# Fitting an antibody to the tryptophan RNA-binding attenuation protein

This site posed a problem of mixed chemistry. Prolines and aliphatic side chains on loops and strands lay among charged residues, next to a helix bearing glutamine and histidine. A binder had to cover the nonpolar surface while leaving the polar groups with partners or access to water.

The target was a sequence from Bacillales, listed as tryptophan RNA-binding attenuation protein: MLADPVERAHQKRKVRKVSVTISTDDLELPCPHCNGEKYVILNEEKAACPKCDGRGVILTALGQTLLHFIKKHS

The starting binder was an antibody Fv, made of heavy-chain and light-chain variable domains: VH: QVQLVQSGAEVKKPGASVKVSCKAFGYTFTDYNIHWVRQAPGQGLEWVGWISPNSGYTNYAQKFQGRVTMTRDTSISTAYMELSRLRSDDTAVYYCAREEKYFNSLDIWGQGTMVTVSS VL: DIQMTQSPSSVSASVGDRVTIACRASESIYDYLNWYQQRPGKAPQLLIYAASLLESGVPSRFSGSGSGTDFTLTINSLQPEDFATYYCQQLFKDPGTFGGGTKLEIK

Backbone model:
Amino acid sequence: MLADPVERAHQKRKVRKVSVTISTDDLELPCPHCNGEKYVILNEEKAACPKCDGRGVILTALGQTLLHFIKKHS
Amino acid sequence: QVQLVQSGAEVKKPGASVKVSCKAFGYTFTDYNIHWVRQAPGQGLEWVGWISPNSGYTNYAQKFQGRVTMTRDTSISTAYMELSRLRSDDTAVYYCAREEKYFNSLDIWGQGTMVTVSS
Amino acid sequence: DIQMTQSPSSVSASVGDRVTIACRASESIYDYLNWYQQRPGKAPQLLIYAASLLESGVPSRFSGSGSGTDFTLTINSLQPEDFATYYCQQLFKDPGTFGGGTKLEIK
Repeated sequence: MLADPVERAHQKRKVRKVSVTISTDDLELPCPHCNGEKYVILNEEKAACPKCDGRGVILTALGQTLLHFIKKHS
Repeated sequence: QVQLVQSGAEVKKPGASVKVSCKAFGYTFTDYNIHWVRQAPGQGLEWVGWISPNSGYTNYAQKFQGRVTMTRDTSISTAYMELSRLRSDDTAVYYCAREEKYFNSLDIWGQGTMVTVSS
Repeated sequence: DIQMTQSPSSVSASVGDRVTIACRASESIYDYLNWYQQRPGKAPQLLIYAASLLESGVPSRFSGSGSGTDFTLTINSLQPEDFATYYCQQLFKDPGTFGGGTKLEIK
């Protein structure tokens, strides 16, 4: 009888290399002020969203932690 | 030295207007948003609104819509808050504060301006 | 509007005590939670930003934790200069709402 499937799954998880793929979605959220549009309307014209500086995004918790690390060590 | 310096105390009658100034020193004024926060005697902090010095864009708390105007003069690195149709419950210390880029925190505060509205 | 509920409204403590202050948001603000200290007659000063990151010059006895809706400020080994009022604030969405404050008094 081969080893219990559950036990094999647990052993596989114990002995593994962790590979983390970080995408921009892991670092950024849509800006809640402009809703990702990158602009606001000022005097009937488009202007860069002043909350996100026209990026359309703000940082996630991971993004903020990473930026803090960079600022601390720069 | 990075700092915000506000105009002096004001005493006003009900129905009048007040305009408080907030001058920035030691940083590029147009790179940071300016928030206004007030505190009535013995009370907590209340958010009034903010201005982008770069574009002049403003957003106000609903409670102040129609009575508050925030402006700036980038040539002298100064933000302004004007509150009209004053009433006694507008008596408070009014603070300006700059918003730190990326972390959305108020990292530098002015010393506060006492506005007293006496009936 | 995102409501910020802060508790307790006051706490009486002794030098050397550990003090914990809670702040709860009515909806997720991720880590966009700030803590300020206000000494009597002074402007507020930023202590902690991004829920847990210490502002430059803030003593390591201050720490912040939490994410989403539930946040905590902890002062380890309370010092005489820590007797002040503490405010949480979210700046994730306008209006940038503050908690009601916690007055920390000497016992």

All structures and changes in binding described here were computed, not measured. Residues were numbered sequentially along each chain rather than by an antibody convention. At each step, a script made replacements in the template, meaning the best design so far.

## The light-chain loops near target Ala61 and Leu29

Step 1 combined light-chain D31S and K93P, and the variant's predicted affinity was maintained. Light-chain Asp31, in CDR-L1, had rested against target Ala61, and light-chain Lys93, in CDR-L3, against target Pro32. Serine and proline only grazed those partners. Contacts appeared elsewhere, including a hydrogen bond from heavy-chain Asn104 to target Gln64, so gains may have offset losses. The effects of the two replacements could not be separated, and neither was kept.

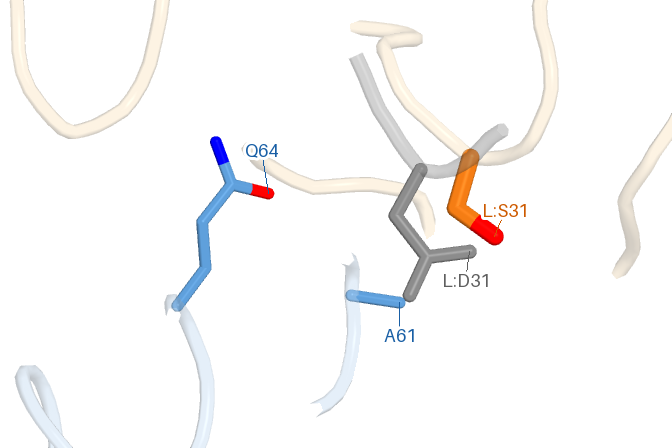
Light-chain D31S is shown near target Ala61 and Gln64, with the old side chain gray, the new one orange and target residues blue. Each close-up shows one of several predicted models, with close polar atoms joined by dashes; some don't hold up in repeat predictions, and the text doesn't count them.

Step 2 installed light-chain Y30W, giving what was predicted to be an equivalent binder. Both tyrosine and tryptophan lay against target Leu29, which light-chain Phe92 now also reached. The smaller ring probably covered that leucine well enough already. The template was unchanged.

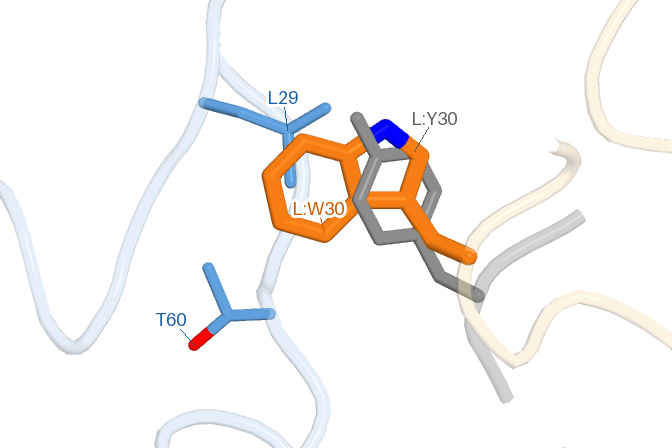
Light-chain Y30W is shown with target Leu29 and Thr60.

## Around target Pro50, Lys51 and His68

Step 3 paired heavy-chain N33F with light-chain Y49N, and the models suggested that this variant might well bind far less tightly than the template. Heavy-chain Asn33, in CDR-H1, had hydrogen-bonded to the backbone of target Pro50, and light-chain framework Tyr49 to target His68. The variant could not be placed reliably on the target, so its contacts were unknown. A phenylalanine side chain cannot make the first bond, and asparagine may have been too short for the second. Either replacement could have been responsible, and both were dropped.

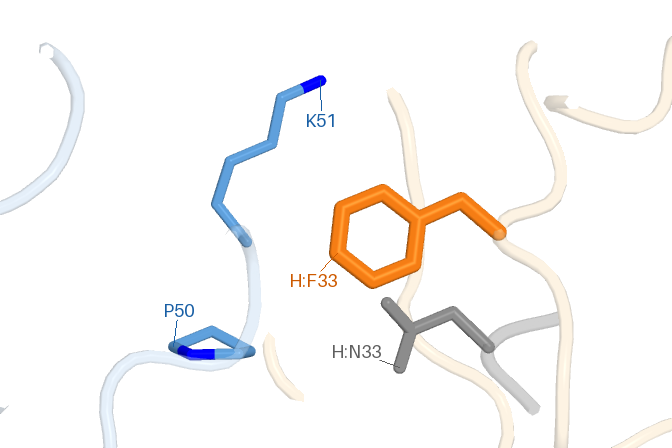
Heavy-chain N33F is shown with target Pro50 and Lys51.

With heavy-chain N104W in step 4, affinity was expected to increase. The asparagine at this CDR-H3 position had only brushed target Lys51. Tryptophan spread across target Pro32, Lys51 and Ile58 and hydrogen-bonded to the lysine's backbone. An indole offers a broad nonpolar face together with an NH donor, which plausibly suited a hydrophobic patch with a backbone carbonyl within reach. Heavy-chain Glu99 also settled against target Lys51, although heavy-chain Phe103 lost contact with target His68. This variant became the template.

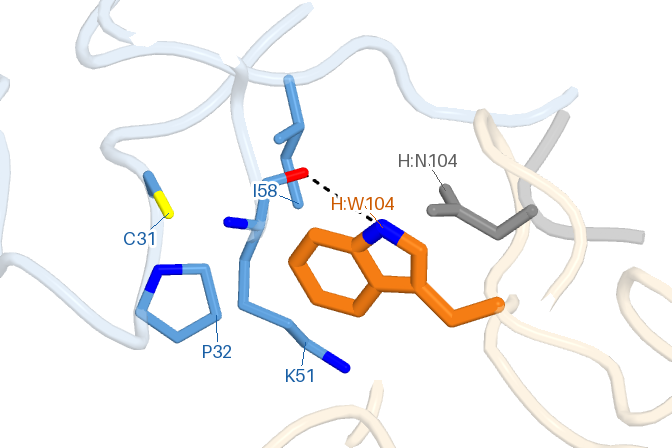
Heavy-chain N104W is shown among target Cys31, Pro32, Lys51 and Ile58.

## Aromatic side chains across the interface

Step 5 tried light-chain Y30W on the new template, and computed affinity held steady. Tryptophan again took over the tyrosine's contact with target Leu29 without finding another partner. The same result on two backgrounds suggested that extra ring area had little to offer here, and the tyrosine stayed.

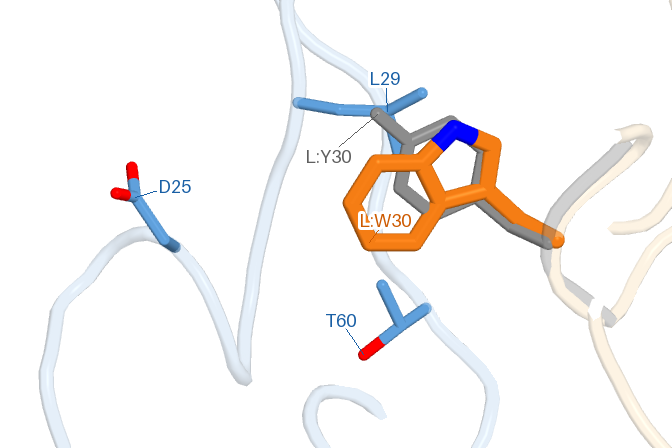
Light-chain Y30W is shown with target Asp25, Leu29 and Thr60.

With heavy-chain Y57R installed in step 6, the antibody was predicted to be a far inferior binder. This CDR-H2 tyrosine had covered target His33, Val40, Leu42 and Pro50 and hydrogen-bonded to the histidine. No dependable model of the arginine complex emerged. A flexible, charged side chain was probably a poor substitute for a flat ring on this largely nonpolar surface, since burying a charge without a partner is costly. The replacement was discarded.

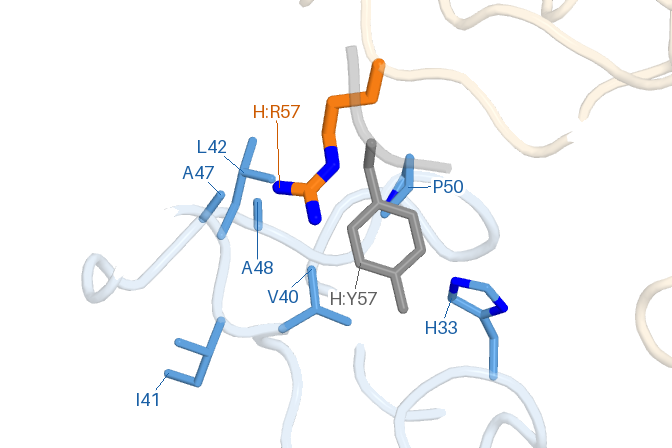
Heavy-chain Y57R is shown with target residues including His33, Val40, Leu42 and Pro50.

Step 7 made light-chain F92S, which by prediction might well bind far less tightly than the template. The CDR-L3 phenylalanine had lain across target Pro32 and Ile58, the same patch that heavy-chain Trp104 touched. With serine, the binding arrangement became uncertain. A small polar side chain presumably could not supply the ring's hydrophobic cover, and the template was retained.

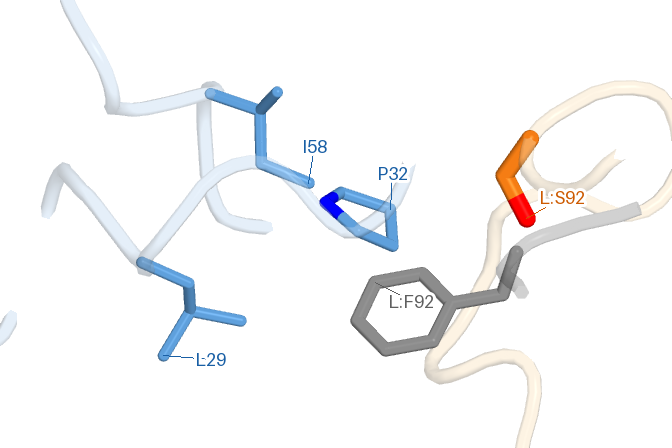
Light-chain F92S is shown with target Leu29, Pro32 and Ile58.

After heavy-chain F103Y in step 8, affinity was expected to stay put. Either ring at this CDR-H3 position leaned on Gln64 in the target's helix. The added hydroxyl gained no hydrogen bond to the target, which may explain the indifference. Phenylalanine remained.

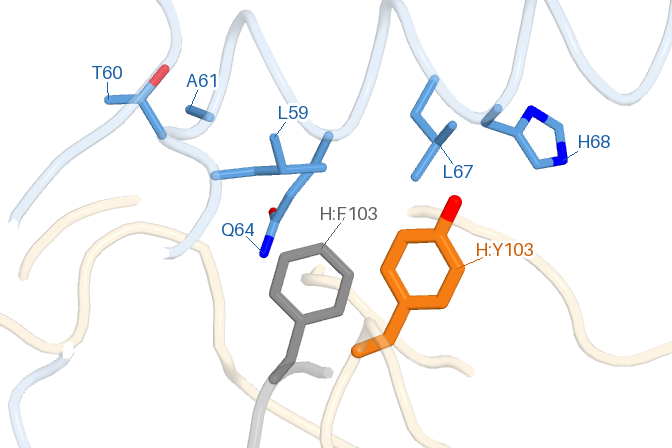
Heavy-chain F103Y is shown with target residues including Gln64, Leu67 and His68.

## The margins of the contact surface

Step 9 introduced heavy-chain I34M, and modelled affinity was maintained. Neither isoleucine nor methionine at this CDR-H1 position touched the target consistently. Light-chain Ala50 picked up a contact with target Gln64, apparently to little effect, and the replacement was not carried forward.

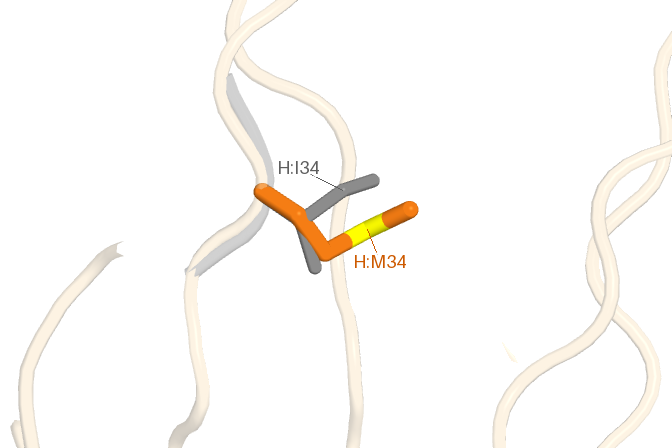
Heavy-chain I34M is shown with the old binder overlaid on the new pose and no target residue close enough to draw.

Step 10 installed light-chain L91I, yielding a predicted equal of the template. The CDR-L3 leucine had skimmed target Lys51, whereas its isomer made no lasting contact. A salt bridge appeared between heavy-chain Lys101 and target Asp53, but such pairs often gain little over the same charges left in water. Leucine was kept.

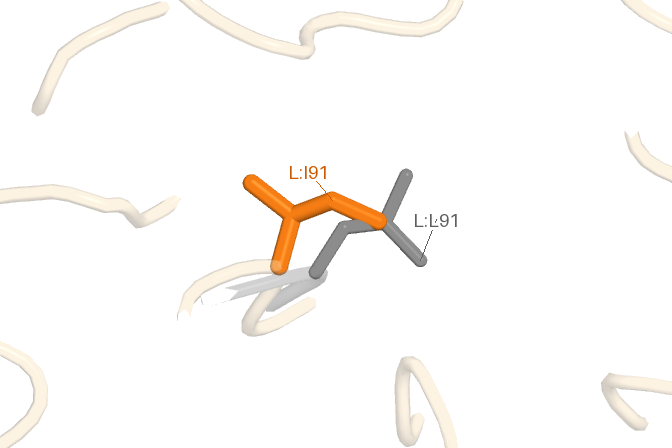
Light-chain L91I is shown with the old binder superimposed on the new pose and no target residue within drawing range.

Taken alone, light-chain K93G in step 11 was computed to bind about as tightly as the template. Glycine gave up the lysine's contact with target Pro32. Meanwhile, light-chain Asp94 formed a hydrogen bond to target His33, and heavy-chain Phe103 returned to target His68. Either the lysine contributed little or these adjustments compensated for it. The template stood.

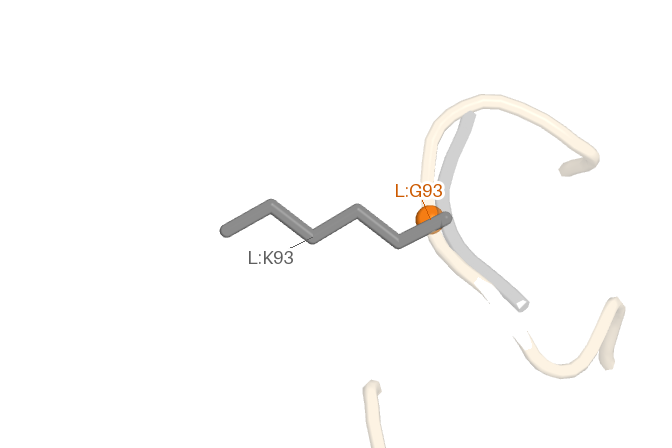
Light-chain K93G is shown with the old binder laid onto the new pose and no target residue near enough to include.

With heavy-chain S52N in step 12, affinity was predicted to remain about level. Serine and asparagine both sat against target Pro50, so this CDR-H2 position seemed to tolerate a somewhat larger polar side chain without profiting from it. Serine stayed.

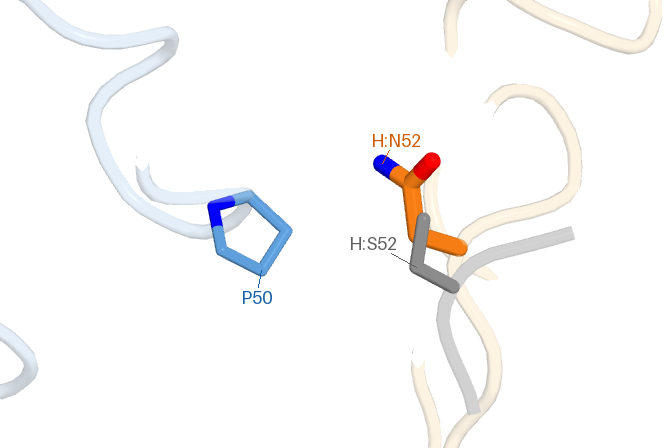
Heavy-chain S52N is shown beside target Pro50.

## The target's Pro32–Ile58 patch and adjoining helix

Step 13 made light-chain F92M, and the variant's predicted affinity decreased. Where phenylalanine had covered target Pro32 and Ile58, methionine made only glancing contact with the proline. The penalty was smaller than for serine, suggesting that hydrophobic character helped but that the patch also called for a ring's broad, rigid shape. Methionine was rejected.

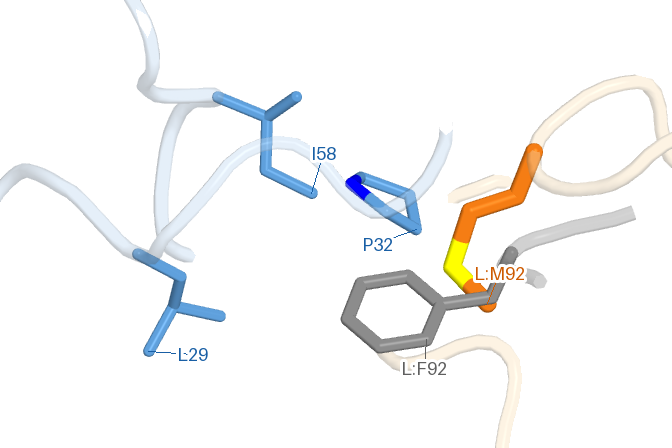
Light-chain F92M is shown with target Leu29, Pro32 and Ile58.

With light-chain D31S installed by itself in step 14, the antibody was predicted to be a superior binder. Serine preserved the aspartate's contact with target Ala61 and added a hydrogen bond to target Gln64, while heavy-chain Phe103 regained target His68. A small neutral hydroxyl may have suited this part of the helix better than a carboxylate, which is harder to strip of water. The variant became the template.

The same serine had brought no net benefit in step 1, where it lacked that hydrogen bond. It had then been accompanied by light-chain K93P, and heavy-chain Trp104 was absent, so its value probably depended on its surroundings.

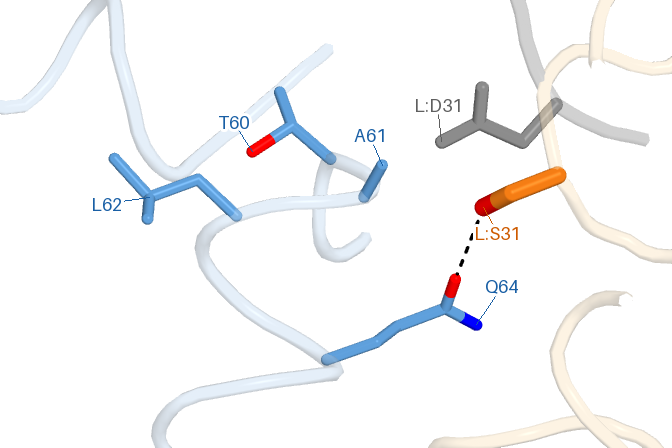
Light-chain D31S is shown with target Thr60, Ala61, Leu62 and Gln64.

Step 15 combined light-chain Y49L and F92Y, and the models indicated that the pair might well bind more tightly than the template. Light-chain Leu49 lost the tyrosine's hydrogen bond to target His68 and scarcely reached that residue, but the backbone of light-chain Leu54 now bonded to it instead. Light-chain Tyr92 kept a ring over target Pro32 and Ile58, while light-chain Tyr32 lost its packing against target Leu59. The histidine's new partner may have helped, but neither replacement was tried alone, so neither could be credited. Both entered the template.

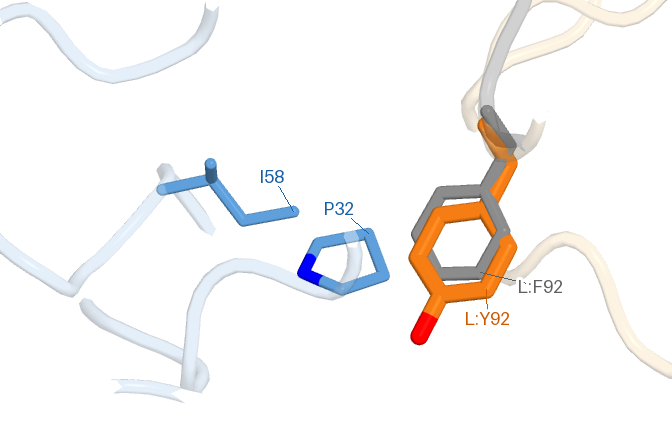
Light-chain F92Y is shown with target Pro32 and Ile58.

With heavy-chain W104I in step 16, affinity was expected to decrease. Isoleucine still touched target Ile58, but it lost the tryptophan's contacts with target Pro32 and Lys51, including the backbone hydrogen bond. A salt bridge from heavy-chain Lys101 to target Asp53 evidently did not make up the difference. Like the original asparagine, isoleucine seemed too small to span the patch. Tryptophan was retained.

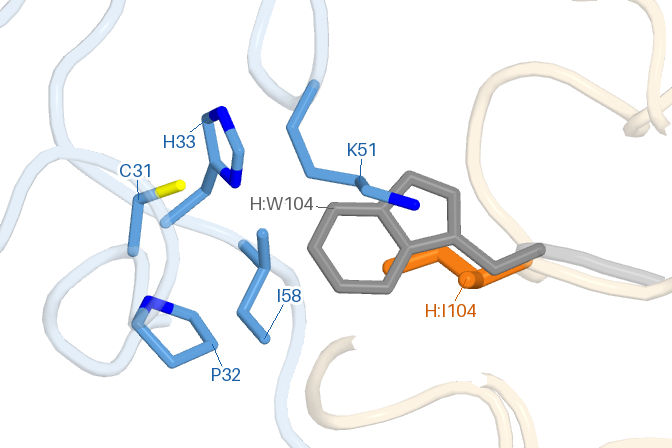
Heavy-chain W104I is shown among target Cys31, Pro32, His33, Lys51 and Ile58.

Step 17 introduced light-chain A50V, and computed affinity fell. Both side chains at this CDR-L2 position met target Gln64, so the visible losses lay elsewhere. The backbone of light-chain Leu54 no longer bonded to target His68, and heavy-chain Tyr102 left target Leu59. The branched valine may have needed more room, nudging the helix away from its other partners. Alanine was kept.

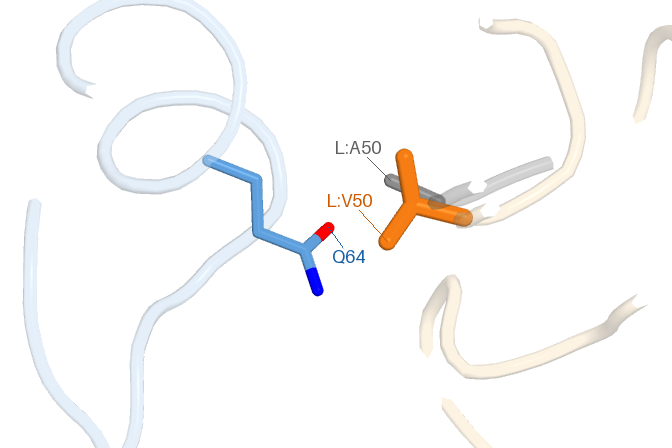
Light-chain A50V is shown beside target Gln64.

## The interface as a whole

The best design was the template from step 15, carrying heavy-chain N104W and light-chain D31S, Y49L and F92Y. It was predicted to bind far better than the start, and its interface was modelled with confidence.

Its sequence was: VH: QVQLVQSGAEVKKPGASVKVSCKAFGYTFTDYNIHWVRQAPGQGLEWVGWISPNSGYTNYAQKFQGRVTMTRDTSISTAYMELSRLRSDDTAVYYCAREEKYFWSLDIWGQGTMVTVSS VL: DIQMTQSPSSVSASVGDRVTIACRASESIYSYLNWYQQRPGKAPQLLILAASLLESGVPSRFSGSGSGTDFTLTINSLQPEDFATYYCQQLYKDPGTFGGGTKLEIK

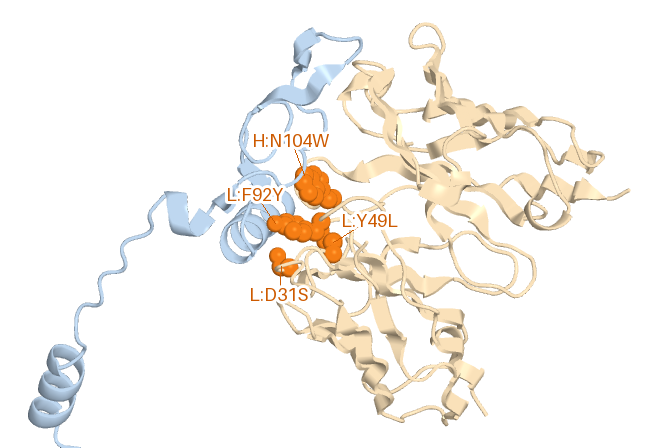
The final complex is shown with the target pale blue, the binder pale orange and side chains that differ from the start as orange spheres.

The predictions favored aromatic cover over target Pro32 and Ile58, from tryptophan at heavy-chain 104 and tyrosine or phenylalanine at light-chain 92. They also favored keeping heavy-chain Tyr57 on target Val40, Leu42 and Pro50. In the final model, the target's Pro50–Lys51 loop was further held by a hydrogen bond from heavy-chain Asn33, the ring of heavy-chain Trp50 and a salt bridge from heavy-chain Glu99, though none of these was replaced on its own.

Along the helix, the models preferred small side chains beside target Gln64: a hydrogen-bonding serine at light-chain 31 and alanine at light-chain 50. Leucine at light-chain 49 was favored in company with light-chain Tyr92, in a model where the binder's backbone gave target His68 a partner. Larger aromatics at light-chain 30 or heavy-chain 103 made little predicted difference, as did replacements at the margins. The choices to avoid, by these predictions, were giving up the rings at heavy-chain 57, heavy-chain 104 or light-chain 92, adding bulk at light-chain 50, and combining heavy-chain N33F with light-chain Y49N.